The target is a dinitrogenase iron-molybdenum cofactor biosynthesis domain-containing protein from Mobiluncus mulieris.

Target sequence: MIIQVFAVPAVASWFDGFMRGWLKSAPHDILTMQTIAVPGSVAVPGVPVLPPRHLKLDSGAEQVVVFTPEITGEPGVGDLTSLVVSKVWRHGIQPVVALAMDTPLSRRQLAESGLSGVYLLAEQPNRSLEDWGKILGQTWHHD

Starting nanobody (VHH), numbered sequentially along the chain: QVQLQESGGGLVQPGGSLRLSCAASGTPFIYTTRGWYRQAPGKERELVASIFSGDIANYAESVEGRFTISRDNVKNTLYLQMNSLKPEDTAMYYCRDFFYGSWGQGTQVTVSS

Folding the sequences together gives this model.
Amino acid sequence: MIIQVFAVPAVASWFDGFMRGWLKSAPHDILTMQTIAVPGSVAVPGVPVLPPRHLKLDSGAEQVVVFTPEITGEPGVGDLTSLVVSKVWRHGIQPVVALAMDTPLSRRQLAESGLSGVYLLAEQPNRSLEDWGKILGQTWHHD
Amino acid sequence: QVQLQESGGGLVQPGGSLRLSCAASGTPFIYTTRGWYRQAPGKERELVASIFSGDIANYAESVEGRFTISRDNVKNTLYLQMNSLKPEDTAMYYCRDFFYGSWGQGTQVTVSS
């Protein structure tokens, strides 16, 4: 299975631990990341970035994951989750899950967002990125 | 953008070894996934191995234990060490960069007595 991660640059560092954890649950899966410079993002040394218009859904990806500090619900390019959901709606059918620090949105608003799952780091402050990767790999991997 | 150029393919006997190389142009970013695919005649292109950074690698079941993917970040070059080659490994081998979605032109590996 190919897992495509889209990340805000500030949280690109989540990928290493997340991937190690995912591979414990699904050792033959492939994880890849595109880092998207949404408005207000700050460049991180050594992290490549694409502008929002160049975000590209991999045709081989069967699962999409979004890394963002916050799910704001802002439409268009203002929220990476909104941008990614819109791309999947137009060009794919993959389930989209988000890993975020927090969100001001209610559970109902999240249920209406087009995200197949939402995982908030702030709700589990003692859980590592590796543990999150292991859990999501167990939950979302399929053969 | 990144441009990818494979080399090191050829004809080898069963049980032999080859080392494939993929030179990448541009700034060497290590925060990317790159990998090797292969396509045998009449088959779909399949993933063989991938590596994130310099040390987190993953392999297809069919090559695990025989093939080793590695990366030289100074040379911006991806490698595939192929040992214990079998006739079933005969294919065109492609290098891929997952950040840009770029492909190389491929290098042929033929395992035949």

All structures and outcomes here are computed, and none rests on measurement.

The first candidate changes Phe99 to Met in the binder's CDR3 and is predicted to bind far worse than the starting design, which remains the template. Phe99 lies against target Gln34, Pro48, Val49 and Leu50, and its backbone hydrogen-bonds to Gln34. With Met, the model finds no reliable binding position. A flexible chain, although hydrophobic, may be a poor replacement for the broad, rigid ring.

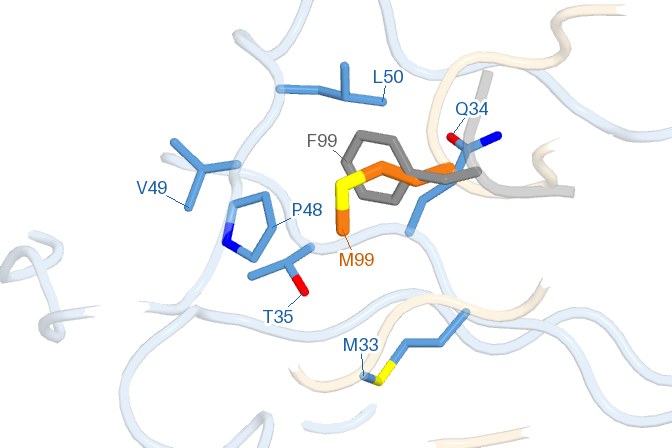
Phe99 to Met, with the old side chain in gray, the new one in orange, and target residues including Gln34, Pro48 and Leu50 in blue. Here and below, any dashes link polar atoms that lie close in one sampled model; the description keeps to bonds found in a majority of the models.

Changing the neighboring Phe98 to Trp is computed to be unfavorable. Phe98 rests on target Ile30 and Thr32, in a strand, whereas the Trp candidate cannot be placed with confidence. The larger double ring may be hard to accommodate there.

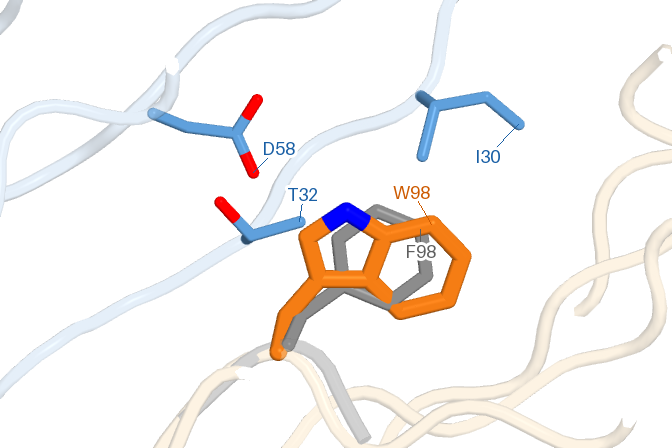
Phe98 to Trp, beside target Ile30, Thr32 and Asp58.

With Phe29 to Ile in CDR1, the nanobody is less likely to bind, by the model. Phe29 contacts target Pro48, a common pairing of aromatic and proline rings. The contacts of Ile are uncertain, but the result suggests that hydrophobicity alone is not enough here.

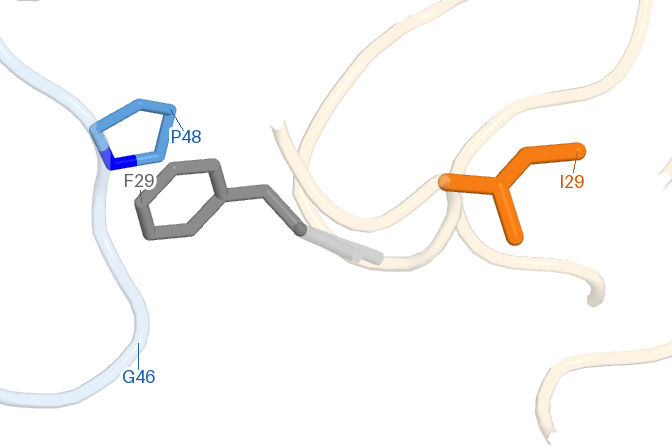
Phe29 to Ile, overlaid on the template's pose near target Gly46 and Pro48.

Tyr31 to Asp, also in CDR1, is computed to be strongly unfavorable. Tyr31 spans target Ala12 and Ser13 in a helix, Met33 in a strand and Val47 in a loop. No dependable complex emerges with Asp, whose short, charged side chain probably suits this largely nonpolar patch poorly.

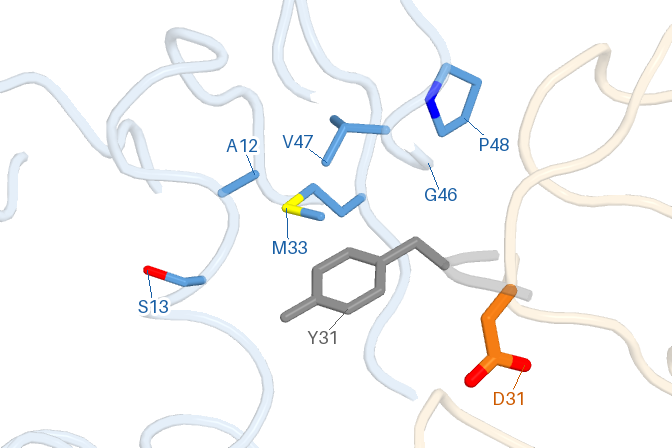
Tyr31 to Asp, overlaid on the template's pose near target Ala12, Ser13, Met33 and Val47.

A candidate combining Tyr31 to Ser with Asn58 to Tyr in CDR2 is predicted to bind far worse. In the template, Asn58 hydrogen-bonds to the backbone of target His28 and Asp29 and touches target His28 and Ile30. The candidate gives up both this amide and the Tyr31 ring, and its placement is unresolved. Either substitution could be responsible.

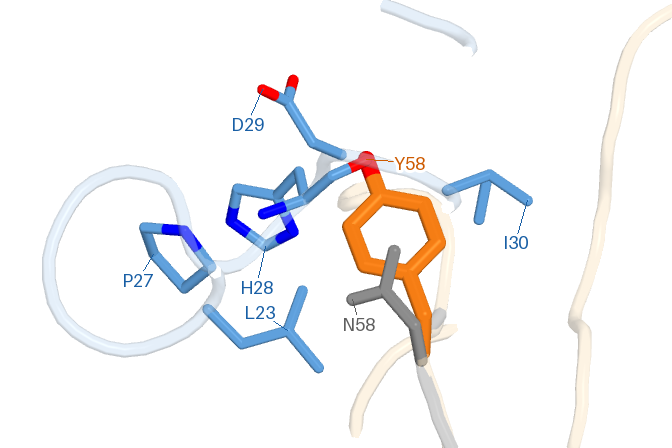
Asn58 to Tyr, superposed on the template's pose beside target His28, Asp29 and Ile30.

Pairing Phe52 to Leu in CDR2 with Phe99 to Asn makes binding much less likely, by the model. Phe52 sits against Phe15 and Met19 on the target's helical surface, while Phe99 covers the patch around target Pro48. Both rings are removed and no convincing pose remains. The earlier Met result makes position 99 a plausible cause, although the two effects are not separated.

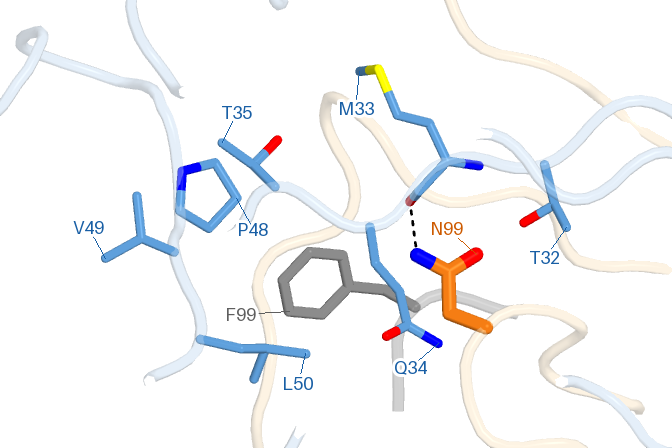
Phe99 to Asn, with target Gln34, Pro48, Val49 and Leu50.

Together, binder Thr32 to Leu in CDR1 and Tyr59 to Glu in CDR2 are computed to be unfavorable. The threonine only grazes target Pro48, and Tyr59 makes a backbone hydrogen bond to target His28. The new contacts are uncertain, and the sparse old ones do not explain the loss.

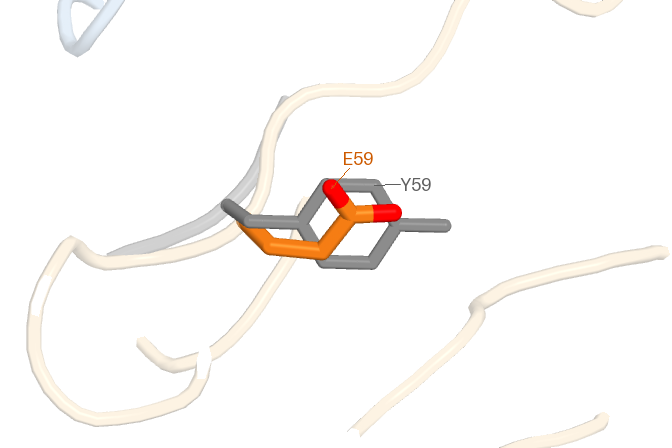
Tyr59 to Glu, overlaid on the template's pose, with no target residue near enough to draw.

Phe29 to Val with Tyr100 to Gln in CDR3 gives a candidate predicted to bind much worse. The original rings meet target Pro48 and Leu50, respectively, and the model cannot settle on a complex without them. Reduced coverage of this target loop is a possible reason, but neither substitution is tested alone.

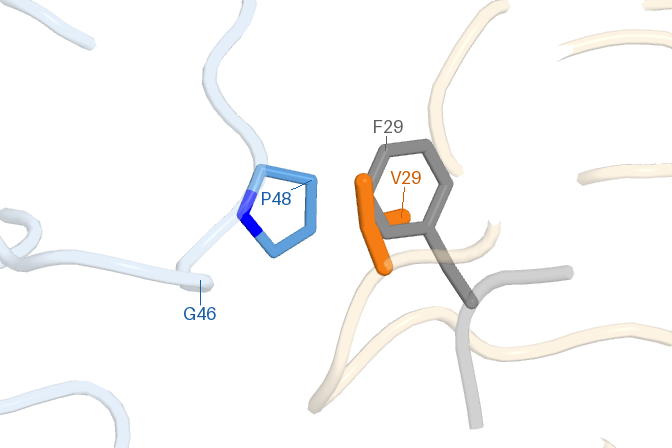
Phe29 to Val, near target Gly46 and Pro48.

With Phe29 to Thr, the nanobody is predicted to bind better. Thr keeps the contact with target Pro48 and adds a hydrogen bond to the backbone of target Gly46, which binder Tyr31 now also touches. Thr is branched like Ile and Val but carries a hydroxyl, so the ability to pair with exposed loop backbone may be what distinguishes it. This candidate becomes the template.

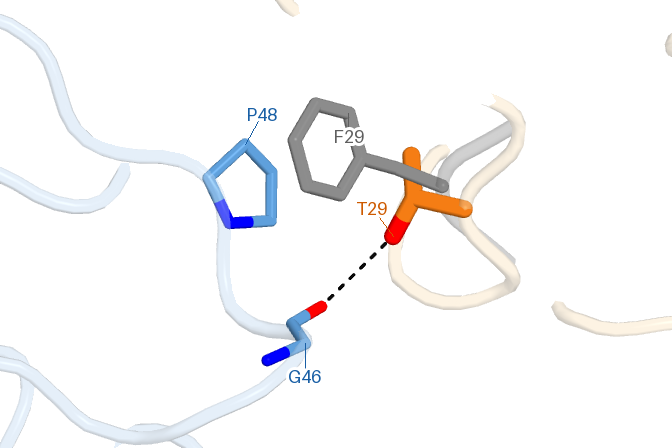
Phe29 to Thr, near target Gly46 and Pro48.

On this template, Ser50 to Asn in CDR2 is computed to be highly unfavorable. Ser50 makes only marginal contact with target Ile30, and the Asn candidate has no trustworthy pose. A larger polar group may be costly to bury beside an aliphatic side chain that cannot satisfy its hydrogen bonds.

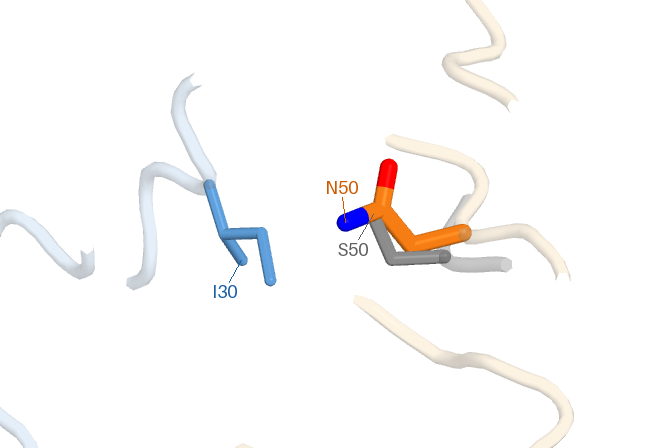
Ser50 to Asn, beside target Ile30.

Changing binder Ile30 to Leu in CDR1 makes binding less likely, by the model. Ile has no consistent target contact, and Leu just brushes target Gly46. Elsewhere, the Thr29 hydrogen bond and the Tyr31 contact with Gly46 disappear, while binder Ile56 reaches target Asp16 and binder Tyr59 and Glu61 engage target His28. The losses in CDR1 may outweigh these gains, and the template is unchanged.

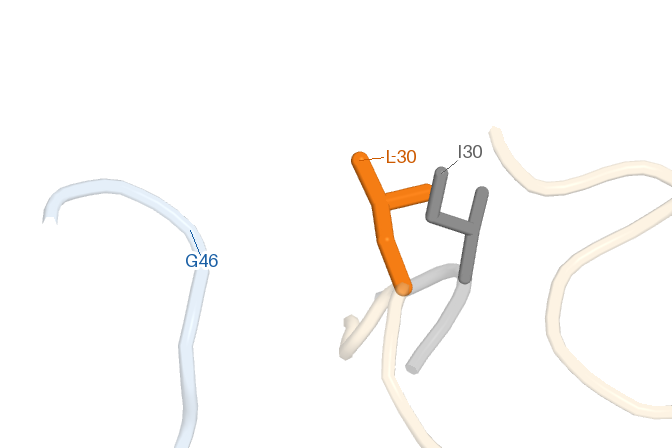
Binder Ile30 to Leu, beside target Gly46.

The candidate carrying Ile56 to Leu in CDR2 and Phe99 to Asn is predicted to bind far worse. In the template, Ile56 lies against target Met19 and Arg20, and Phe99 against target Gln34, Thr35, Pro48, Val49 and Leu50. Neither replacement can be located reliably. Loss of Phe99 is again a likely cause, leaving the effect of Leu56 unknown.

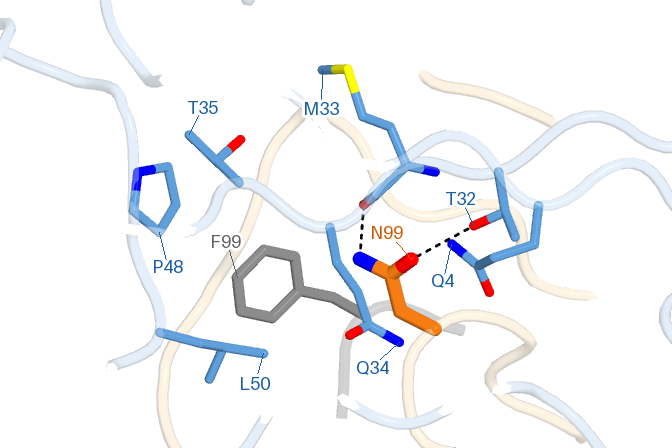
Phe99 to Asn, with target Gln34, Thr35, Pro48 and Leu50.

Combining Thr33 to Tyr in CDR1 with Phe52 to Leu is computed to be strongly unfavorable. Thr33 hydrogen-bonds to the backbone of target Leu31 and rests on target Thr32, while Phe52 covers target Phe15 and Met19. The candidate yields no well-defined complex. Tyr may be too long for the close approach to the strand, although Leu52 could also contribute.

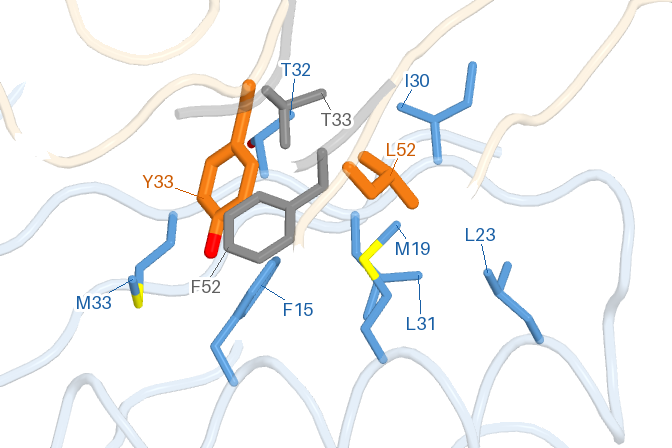
Thr33 to Tyr and Phe52 to Leu, superposed on the template's pose near target Phe15, Met19, Leu31 and Thr32.

Gly101 to Ile in CDR3 makes the nanobody more likely to bind, by the model. Gly has no persistent contact, whereas Ile reaches target Lys56 and Asp58, presumably meeting the nonpolar portions of these charged residues. Binder Thr29 and Tyr31 lose their interactions with target Gly46, so the added surface appears to more than compensate. Ile101 joins Thr29 in the template.

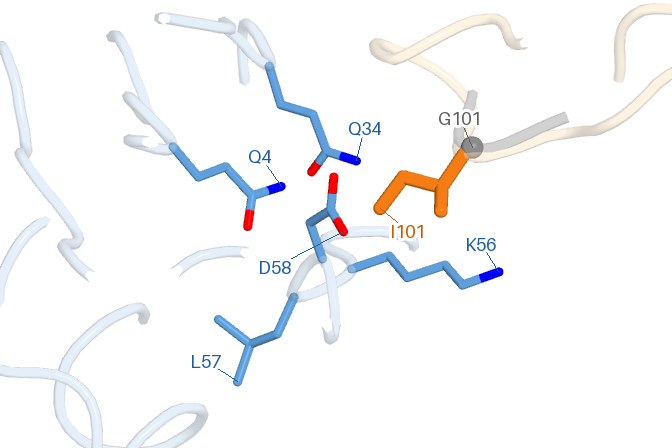
Gly101 to Ile, with target Lys56, Leu57 and Asp58.

A candidate with Phe52 to Leu and Asn58 to Lys is predicted to bind better. Leu52 keeps the contact with target Met19 and trades target Phe15 for Ile30. Position 58 exchanges a hydrogen bond to the backbone of target Asp29 for one to that of Pro27, and the long Lys chain lies against target Leu23. Binder Tyr31 gains contacts with target Ala12, Phe15 and Asp16, while binder Thr33 and Ile56 lose their packing against target Thr32 and Met19, respectively.

The pair may let the binder settle differently against the helical surface, but neither substitution can be credited alone. Both enter the template, showing that Leu52 is acceptable in at least this setting.

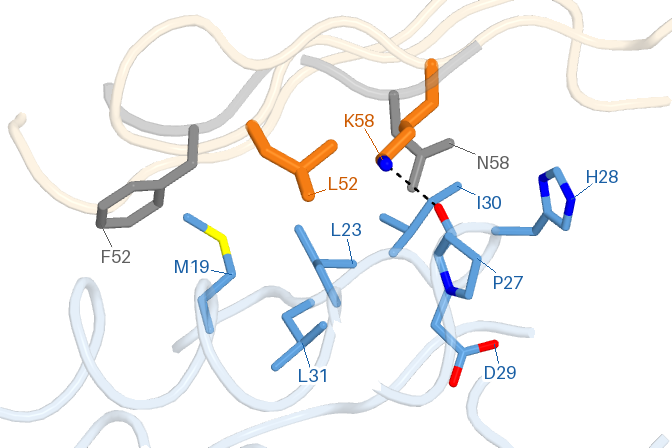
Phe52 to Leu and Asn58 to Lys, with target Met19, Leu23, Pro27, Asp29 and Ile30.

Exchanging the adjacent rings, Phe99 to Tyr and Tyr100 to Phe, is computed to be very unfavorable. The nanobody adopts a different pose: position 99 leaves target Gln34, Pro48, Val49 and Leu50 for Ala10, and position 100 loses target Leu50 without finding a steady partner. The original site may not accommodate a hydroxyl at position 99, though removing one at position 100 could also matter. The template is kept.

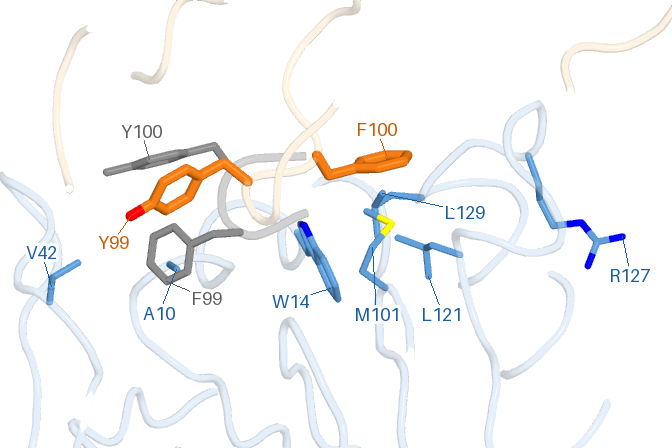
Phe99 to Tyr and Tyr100 to Phe, with the template overlaid on the candidate's pose near target Ala10, Trp14 and Val42.

With binder Ile30 to Leu and Ser50 to Val, the candidate is predicted to bind better. The isoleucine only skims target Gly46, Val47 and Pro48, whereas Leu30 sits against Gly46 and forms a backbone-to-backbone hydrogen bond with it. Val50 turns a marginal contact with target Ile30 into nonpolar packing, while framework Leu47 of the binder loses its contact with that residue. Both substitutions are carried forward.

Val plausibly suits this aliphatic neighbor better than Ser or Asn does. Leu30 alone is computed to be unfavorable on an earlier template, but the background has since changed, so the gain cannot be assigned solely to Val50.

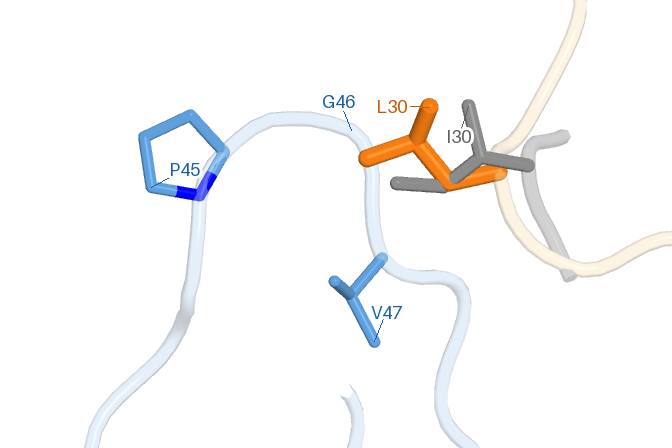
Binder Ile30 to Leu, with target Pro45, Gly46 and Val47.

This candidate is the best overall and is predicted to bind far better than the starting design. It carries Phe29 to Thr, Ile30 to Leu, Ser50 to Val, Phe52 to Leu, Asn58 to Lys and Gly101 to Ile.

Final sequence: QVQLQESGGGLVQPGGSLRLSCAASGTPTLYTTRGWYRQAPGKERELVAVILSGDIAKYAESVEGRFTISRDNVKNTLYLQMNSLKPEDTAMYYCRDFFYISWGQGTQVTVSS

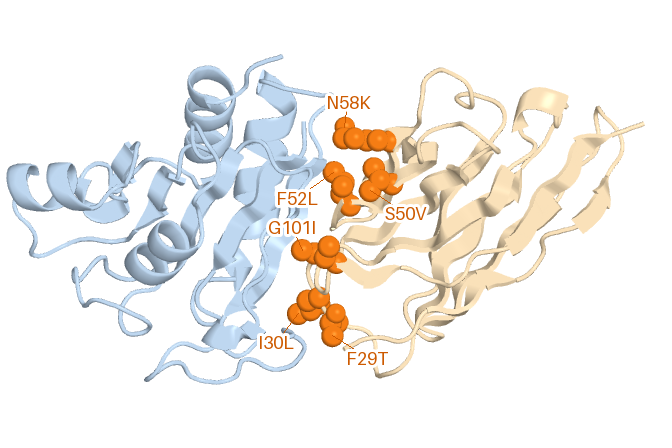
The whole final complex, with the target in pale blue, the binder in pale orange and the side chains that differ from the start as orange spheres.

For this target, the predictions favor a binder anchored by aromatic residues. Binder Phe99 covers target Gln34 and the loop from Pro48 to Leu50, flanked by Phe98 on target Thr32 and Tyr100 on target Leu50. Binder Tyr31 bridges the helical surface, target Met33 and target Val47. The modelled interface also retains the hydrogen bond from the small Thr33 to the backbone of target Leu31 and a salt bridge from Arg96, which is never varied, to target Asp58.

Around these anchors, the predictions favor aliphatic packing and hydrogen bonds to loop backbone. In the binder, this means Val50 and Leu52 against target Ile30, Ile101 against target Lys56 and Asp58, a small polar Thr29 and Leu30 along the target loop from Gly46 to Pro48, and a long Lys58 reaching target Leu23 and Pro27. The support for Leu30 with Val50, and for Leu52 with Lys58, applies to each pair as a whole.

The predictions disfavor every candidate that replaces binder Phe99 or Tyr31, as well as Trp at position 98, Ile at position 29 and Asn at position 50. Tyr at position 33 or 58, Leu32 with Glu59, and replacement of Tyr100 also merit caution, although the evidence against them comes only from combined substitutions.